The target is a bacterial DUF433 domain-containing protein.

Target sequence: MTQDKLWERISVDPNICHGKPCFKGTRVMLSIVLDSLAEGATPAEILADYPTLKSEDIQAALVYASPVSGTPLPYGA

Starting antibody Fv, numbered sequentially along its heavy (H:) and light (L:) chains: VH: QVQLVQSGAEVKKPGASVKVSCKASGYTFIGHYIHWVRQAPGQGLEWMGRIIIRINLIKYAPRLQDRVTMTRDTSTSTVYMELSSLRSEDTAVYYCARQDGYKHGGLGVWGQGTTVTVSS VL: DVVMTQSPLSLPVTLGQPASISCKSSQSLVDMFGVTELNWFQQRPGQSPRRLIYKASNRSSGVPDRFSGSGSGTDFTLKISRVEAEDVGVYYCMQRLQYPWTFGQGTRLEIK

Folding the sequences together gives this model.
Amino acid sequence: MTQDKLWERISVDPNICHGKPCFKGTRVMLSIVLDSLAEGATPAEILADYPTLKSEDIQAALVYASPVSGTPLPYGA
Amino acid sequence: QVQLVQSGAEVKKPGASVKVSCKASGYTFIGHYIHWVRQAPGQGLEWMGRIIIRINLIKYAPRLQDRVTMTRDTSTSTVYMELSSLRSEDTAVYYCARQDGYKHGGLGVWGQGTTVTVSS
Amino acid sequence: DVVMTQSPLSLPVTLGQPASISCKSSQSLVDMFGVTELNWFQQRPGQSPRRLIYKASNRSSGVPDRFSGSGSGTDFTLKISRVEAEDVGVYYCMQRLQYPWTFGQGTRLEIK
């Protein structure tokens, strides 16, 4: 999945999550996934806690955070 | 110094409940998950569940979910685990453990353990 | 639940000799990012568990370099290149790929 396709999974709508970035078709904010990863959750743990998410949503969160920070998040090997 | 200090040993009768505390210090309490793991005498380790402190989101082991309750008090940096309807099989050392951040993962800091004895 | 199987369950060793502990999982422990979610713990007599190895092969801070972890997929090994008296205890592998987290049965290391 290309970075452009991953960006399409995130929406910003003033009527959903108070205008914060959320995964399209869910009520899960992007920040929830990023905070979970920072706190050491595995992808499977996140998907178990937020069952409306798919694995591609976790990838989308990392791609979105990378352009904002200017530095790729150091996750994985 | 990151530290988890647990409450003292407990002796209980079958059918009672026990509540074990785990006080955290030396780090940002809400920034890490806390897990509970128990060990029956001469036995291995059993994961009981985990609490995400920041949002109070809890996942219990399916074997125990009907009898275990985990809570937290952010004002005292303390996590509690309560096990109800105690049986002799619940005799064990109960540990709290902190989940490390993304770089390390897993259970890097452990409490000293709390012995719970259930005797008839 | 992911079943973790350790062998041997009892491991007598001579001081200064190598030791090797096997851990097998009932399914792959590799997550979607290619990270292997396997930890090794040491529990000395009368003490709390201590994490030795995370992500299958990385030593935790303060763990001597005589400890090493290896393996992939479902087969994992903890090695101690030269056993010392302080290494006496029980060693556990644990998977954190999915809930419930599960441990191996433990391997008791003893000095003969």

All structures and binding effects here were predicted computationally, not measured.

The first mutant was H:Tyr33Arg + H:Gln99Phe + H:Tyr102Arg. H:Tyr33 had rested against Glu39 and Ala41 (target residues carry no prefix), H:Gln99 had hydrogen-bonded to the Gly40 backbone, and H:Tyr102 had contacted Ala38 and Pro74. Predicted binding improved, and this became the current lead. H:Arg33 formed a salt bridge with Glu39, while H:Phe99 and H:Arg102 lay against Gly40. The charge pairing probably helped, although the replacements were not separated here.

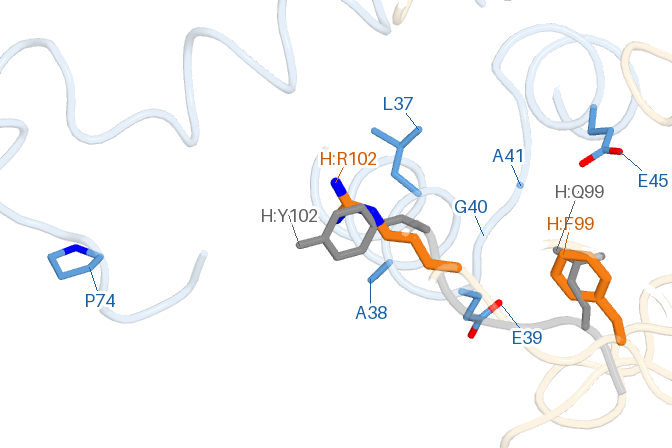
H:Tyr102Arg and H:Gln99Phe near Ala38, Gly40 and Pro74, with old side chains gray, new ones orange and target residues blue. These views use one predicted model apiece and draw its polar contacts as dashes; the text counts only contacts that most of the models share.

H:Phe99Tyr + L:Tyr99Ser changed the rings lying against Gly40 and Glu45, respectively. These replacements weakened modelled binding. H:Tyr99 gained hydrogen bonds to Glu45 and the backbone of Gly40 and Ala41, but L:Ser99 hardly reached Glu45. Lost packing, or the cost of burying a hydroxyl, may have outweighed the new bonds.

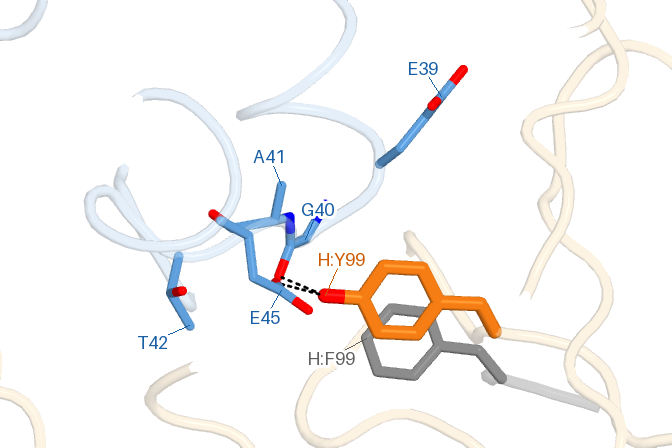
H:Phe99Tyr beside Gly40, Ala41 and Glu45.

H:Arg33Thr + L:Phe33Val + L:Glu37Thr involved the arginine paired with Glu39, a ring nestled against Leu37, Pro43 and Leu62, and a glutamate touching Thr42. Against the target, this mutant was predicted to perform far worse than the current lead. It could not be placed reliably, so its contacts were unknown. Shortening a charged anchor and a hydrophobic one together plausibly removed too much.

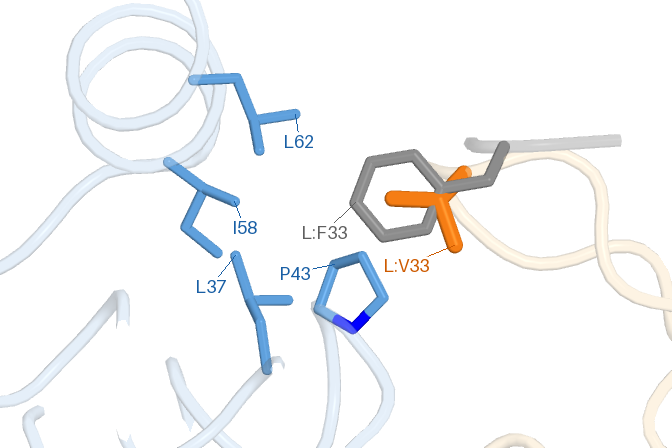
L:Phe33Val, laid onto the current lead's pose, near Leu37, Pro43 and Leu62.

H:Arg33Asn + H:Phe99Tyr altered the partners of Glu39 and Gly40. The pair was expected to make the binder far less potent, and no dependable pose emerged. Asparagine is short and neutral, so loss of the salt bridge was a likely contributor.

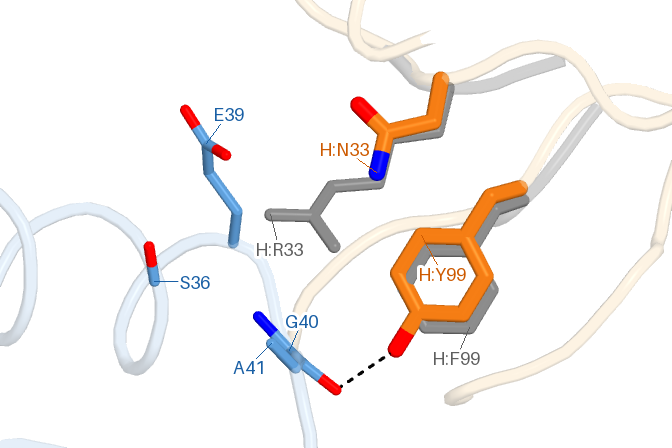
H:Phe99Tyr and H:Arg33Asn near Ser36, Glu39 and Gly40.

Next came H:Arg50His + L:Glu37Ser, at residues that had formed a salt bridge with Asp49 and leaned on Thr42, respectively. With these, computed binding came out far weaker than for the current lead. The complex had no trustworthy geometry. Histidine, shorter and mostly uncharged, would probably serve Asp49 poorly, though the serine could also have mattered.

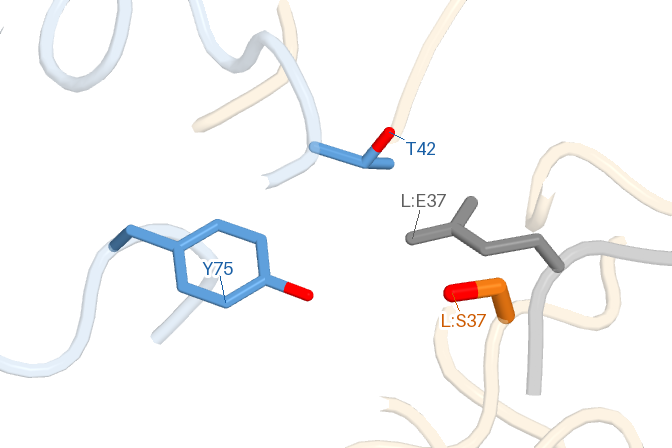
L:Glu37Ser with Thr42 and Tyr75.

H:Arg33Thr alone then replaced the arginine paired with Glu39. Versus the current lead, the prediction was weaker binding. Threonine kept no persistent contact, which supported a role for the salt bridge. The decline was smaller than when L:Phe33Val + L:Glu37Thr accompanied it, suggesting that those replacements had added a cost.

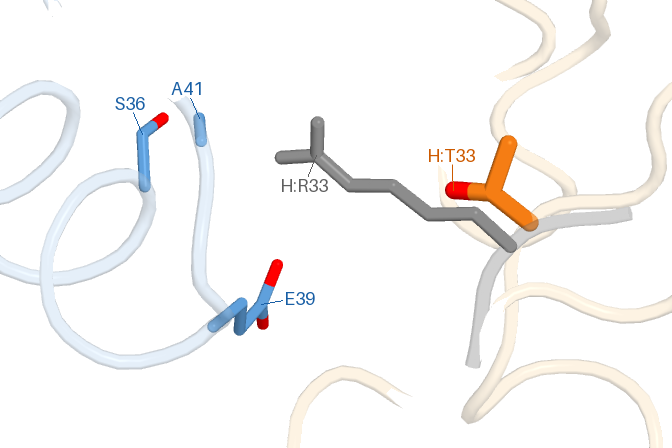
H:Arg33Thr near Ser36, Glu39 and Ala41.

L:Glu37Asn changed the side chain resting on Thr42. On this replacement, predicted binding improved, and the mutant became the current lead. Asparagine only grazed Thr42, so contacts did not explain the gain. Removing a negative charge near an acidic target surface may have eased repulsion.

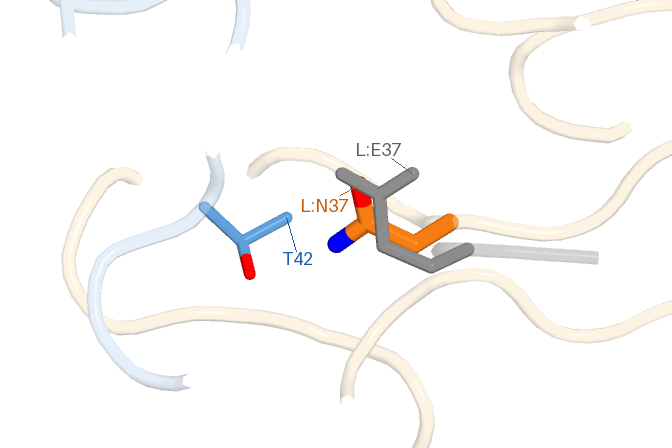
L:Glu37Asn beside Thr42.

L:Val35Ile + L:Arg96Ser + L:Gln98Met followed. L:Val35 had made no stable contact, L:Arg96 had bonded to the Gly40 backbone and paired with Glu45, and L:Gln98 had brushed Ala44 and Glu45. The combination greatly weakened modelled binding. L:Ser96 lost the hydrogen bond and salt bridge, while the other positions stayed peripheral, making the arginine's removal the likeliest cause.

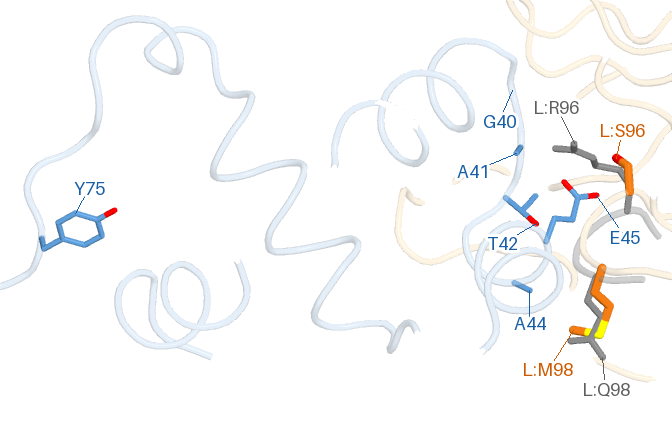
L:Arg96Ser and L:Gln98Met near Gly40, Ala44 and Glu45.

In H:Arg50Lys + H:Ile55Val + L:Gln98Arg, the old arginine had paired with Asp49, the isoleucine had skimmed Tyr50, and the glutamine had skirted Ala44 and Glu45. This mutant was predicted to perform about on par with the current lead and was not kept. H:Lys50 preserved the salt bridge, and the other new residues made only glancing contacts. A long, positive side chain seemed sufficient opposite Asp49.

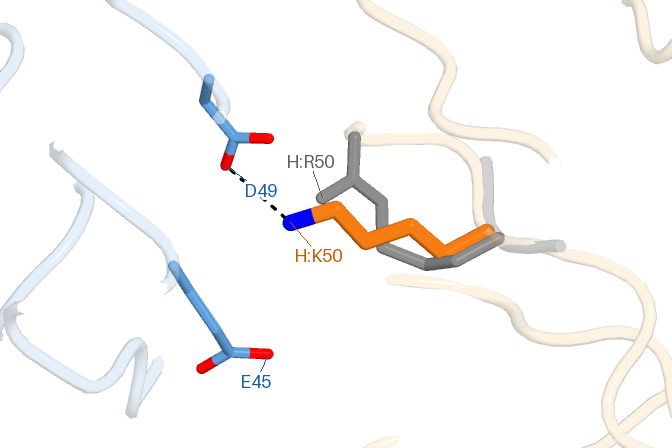
H:Arg50Lys with Glu45 and Asp49.

L:Phe33Met + L:Asn37Arg + L:Lys55Thr replaced a ring contacting Leu37, Pro43, Leu62 and Tyr75, the asparagine near Thr42, and a lysine without a settled partner. The set was expected to leave the binder less potent. L:Met33 retained only Pro43 and Leu62. L:Arg37 reached Thr42, but the backbone of L:Leu97 lost its hydrogen bond there. Flexible methionine may have filled the hydrophobic patch less well than a broad ring.

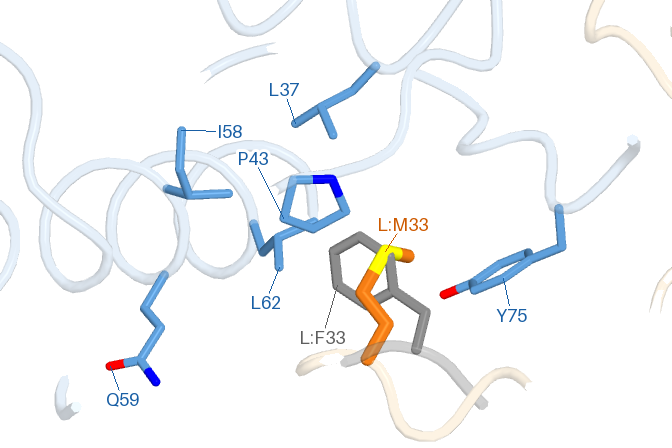
L:Phe33Met among Leu37, Pro43, Leu62 and Tyr75.

H:Ile55Thr changed a residue in light contact with Tyr50. With it, computed binding came out weaker than for the current lead. Threonine made no lasting contact. So faint an interaction explained little, but valine's apparent acceptance earlier suggested a preference for nonpolar side chains here.

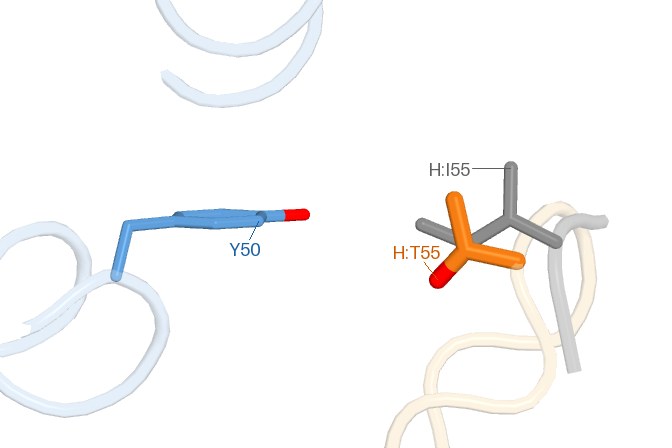
H:Ile55Thr beside Tyr50.

H:Arg33Gln + H:Ile52His + L:Arg96Tyr exchanged the arginines paired with Glu39 and Glu45, plus an isoleucine at the edge of Glu39 and Asp49. Versus the current lead, predicted binding was far weaker. No credible placement was found. Leaving those glutamates without their arginine partners was a plausible reason, with the histidine's share unknown.

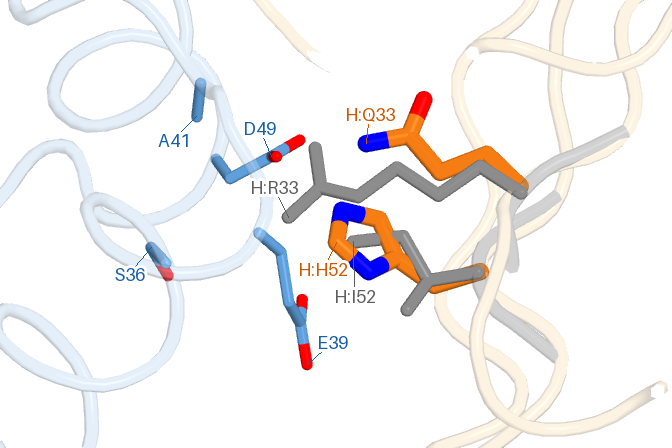
H:Ile52His and H:Arg33Gln, laid onto the current lead's pose, near Glu39 and Asp49.

H:Arg33Tyr + H:Arg54Lys replaced arginines that both formed salt bridges with Glu39. For this pair, predicted binding suffered. The restored tyrosine touched and hydrogen-bonded to Glu39, whereas H:Lys54 found no steady partner. A neutral hydrogen bond apparently could not replace the charge pairing, and lysine may have lacked the reach needed at H:54.

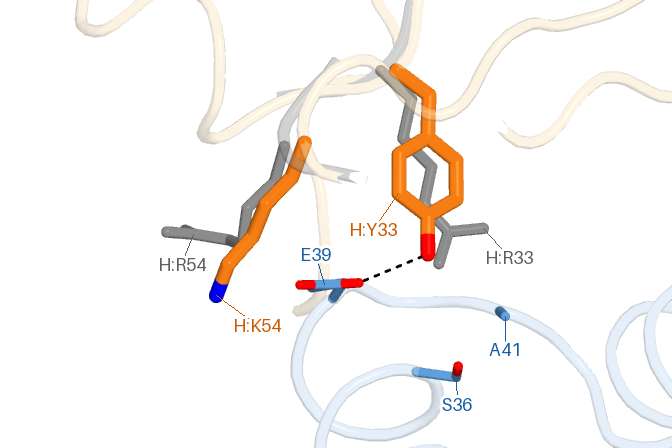
H:Arg33Tyr and H:Arg54Lys near Ser36, Glu39 and Ala41.

L:Asp31Asn swapped an acid lying against Pro43 for its amide. This replacement sharply weakened modelled binding. The pose became uncertain, and the earlier contact did not explain why. Aspartate might have organized its loop or accepted a hydrogen bond that asparagine handled poorly. Removing negative charge was evidently not favored everywhere.

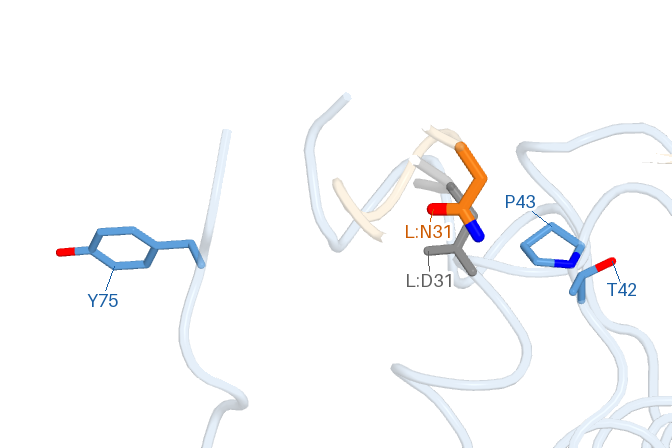
L:Asp31Asn near Thr42, Pro43 and Tyr75.

H:Phe99Leu + L:Asn37Trp changed the ring over Gly40 and the asparagine grazing Thr42. Against the target, this mutant was predicted to perform better, and it became the current lead. H:Leu99 still covered Gly40, while L:Trp37 spanned Thr42 and Tyr75. Elsewhere, H:Arg33 gained a hydrogen bond to Ser36, and H:Lys59 traded contact with Ala48 for a salt bridge with Asp49. The large, uncharged indole probably added useful packing, although neither replacement was tested alone.

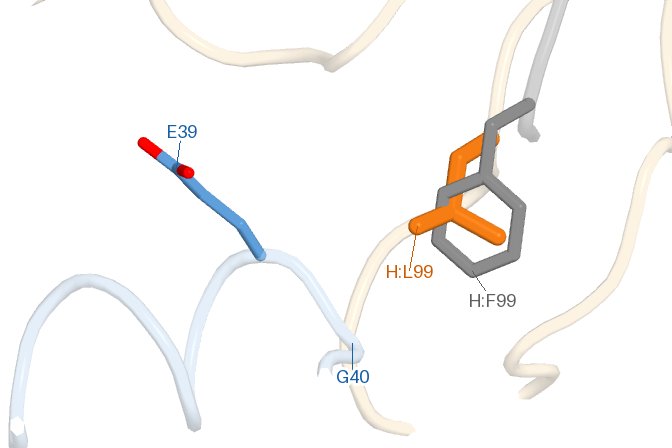
H:Phe99Leu beside Glu39 and Gly40.

That mutant was the best overall, with predicted binding far better than at the start. It carried H:Tyr33Arg + H:Gln99Leu + H:Tyr102Arg + L:Glu37Trp.

Final sequence: VH: QVQLVQSGAEVKKPGASVKVSCKASGYTFIGHRIHWVRQAPGQGLEWMGRIIIRINLIKYAPRLQDRVTMTRDTSTSTVYMELSSLRSEDTAVYYCARLDGRKHGGLGVWGQGTTVTVSS VL: DVVMTQSPLSLPVTLGQPASISCKSSQSLVDMFGVTWLNWFQQRPGQSPRRLIYKASNRSSGVPDRFSGSGSGTDFTLKISRVEAEDVGVYYCMQRLQYPWTFGQGTRLEIK

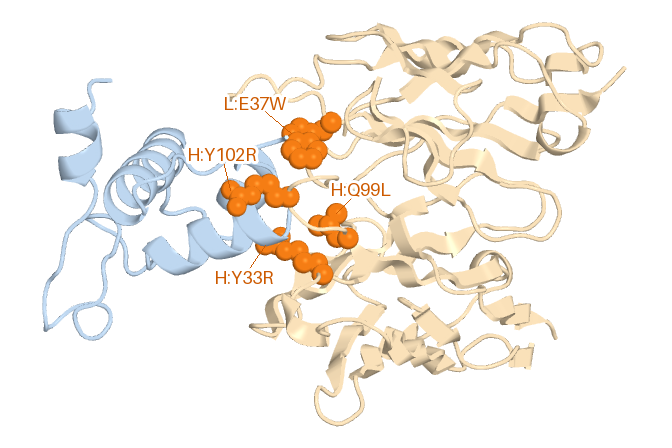
The whole final complex, with the target pale blue, the binder pale orange and side chains differing from the start as orange spheres.

The predictions favored long, positive side chains facing the target's acids: arginines at H:33 and H:54 for Glu39, arginine at L:96 for Glu45 and the Gly40 backbone, and arginine or lysine at H:50 for Asp49. Of these positions, only H:33 was tested alone.

Around those charges, they favored broad nonpolar contact, with L:Phe33 against Pro43 and Leu62, L:Trp37 across Thr42 and Tyr75, L:Tyr99 along Glu45, and leucine or phenylalanine at H:99 over Gly40. In the final model, H:Arg102 lay along Leu37, Ala38 and Pro74, and L:Asp31 hydrogen-bonded to Tyr75. The predictions argued against neutralizing the positive anchors, shrinking the light chain's aromatic contacts, making H:55 polar, or giving up the aspartate at L:31, even for its closest neutral relative.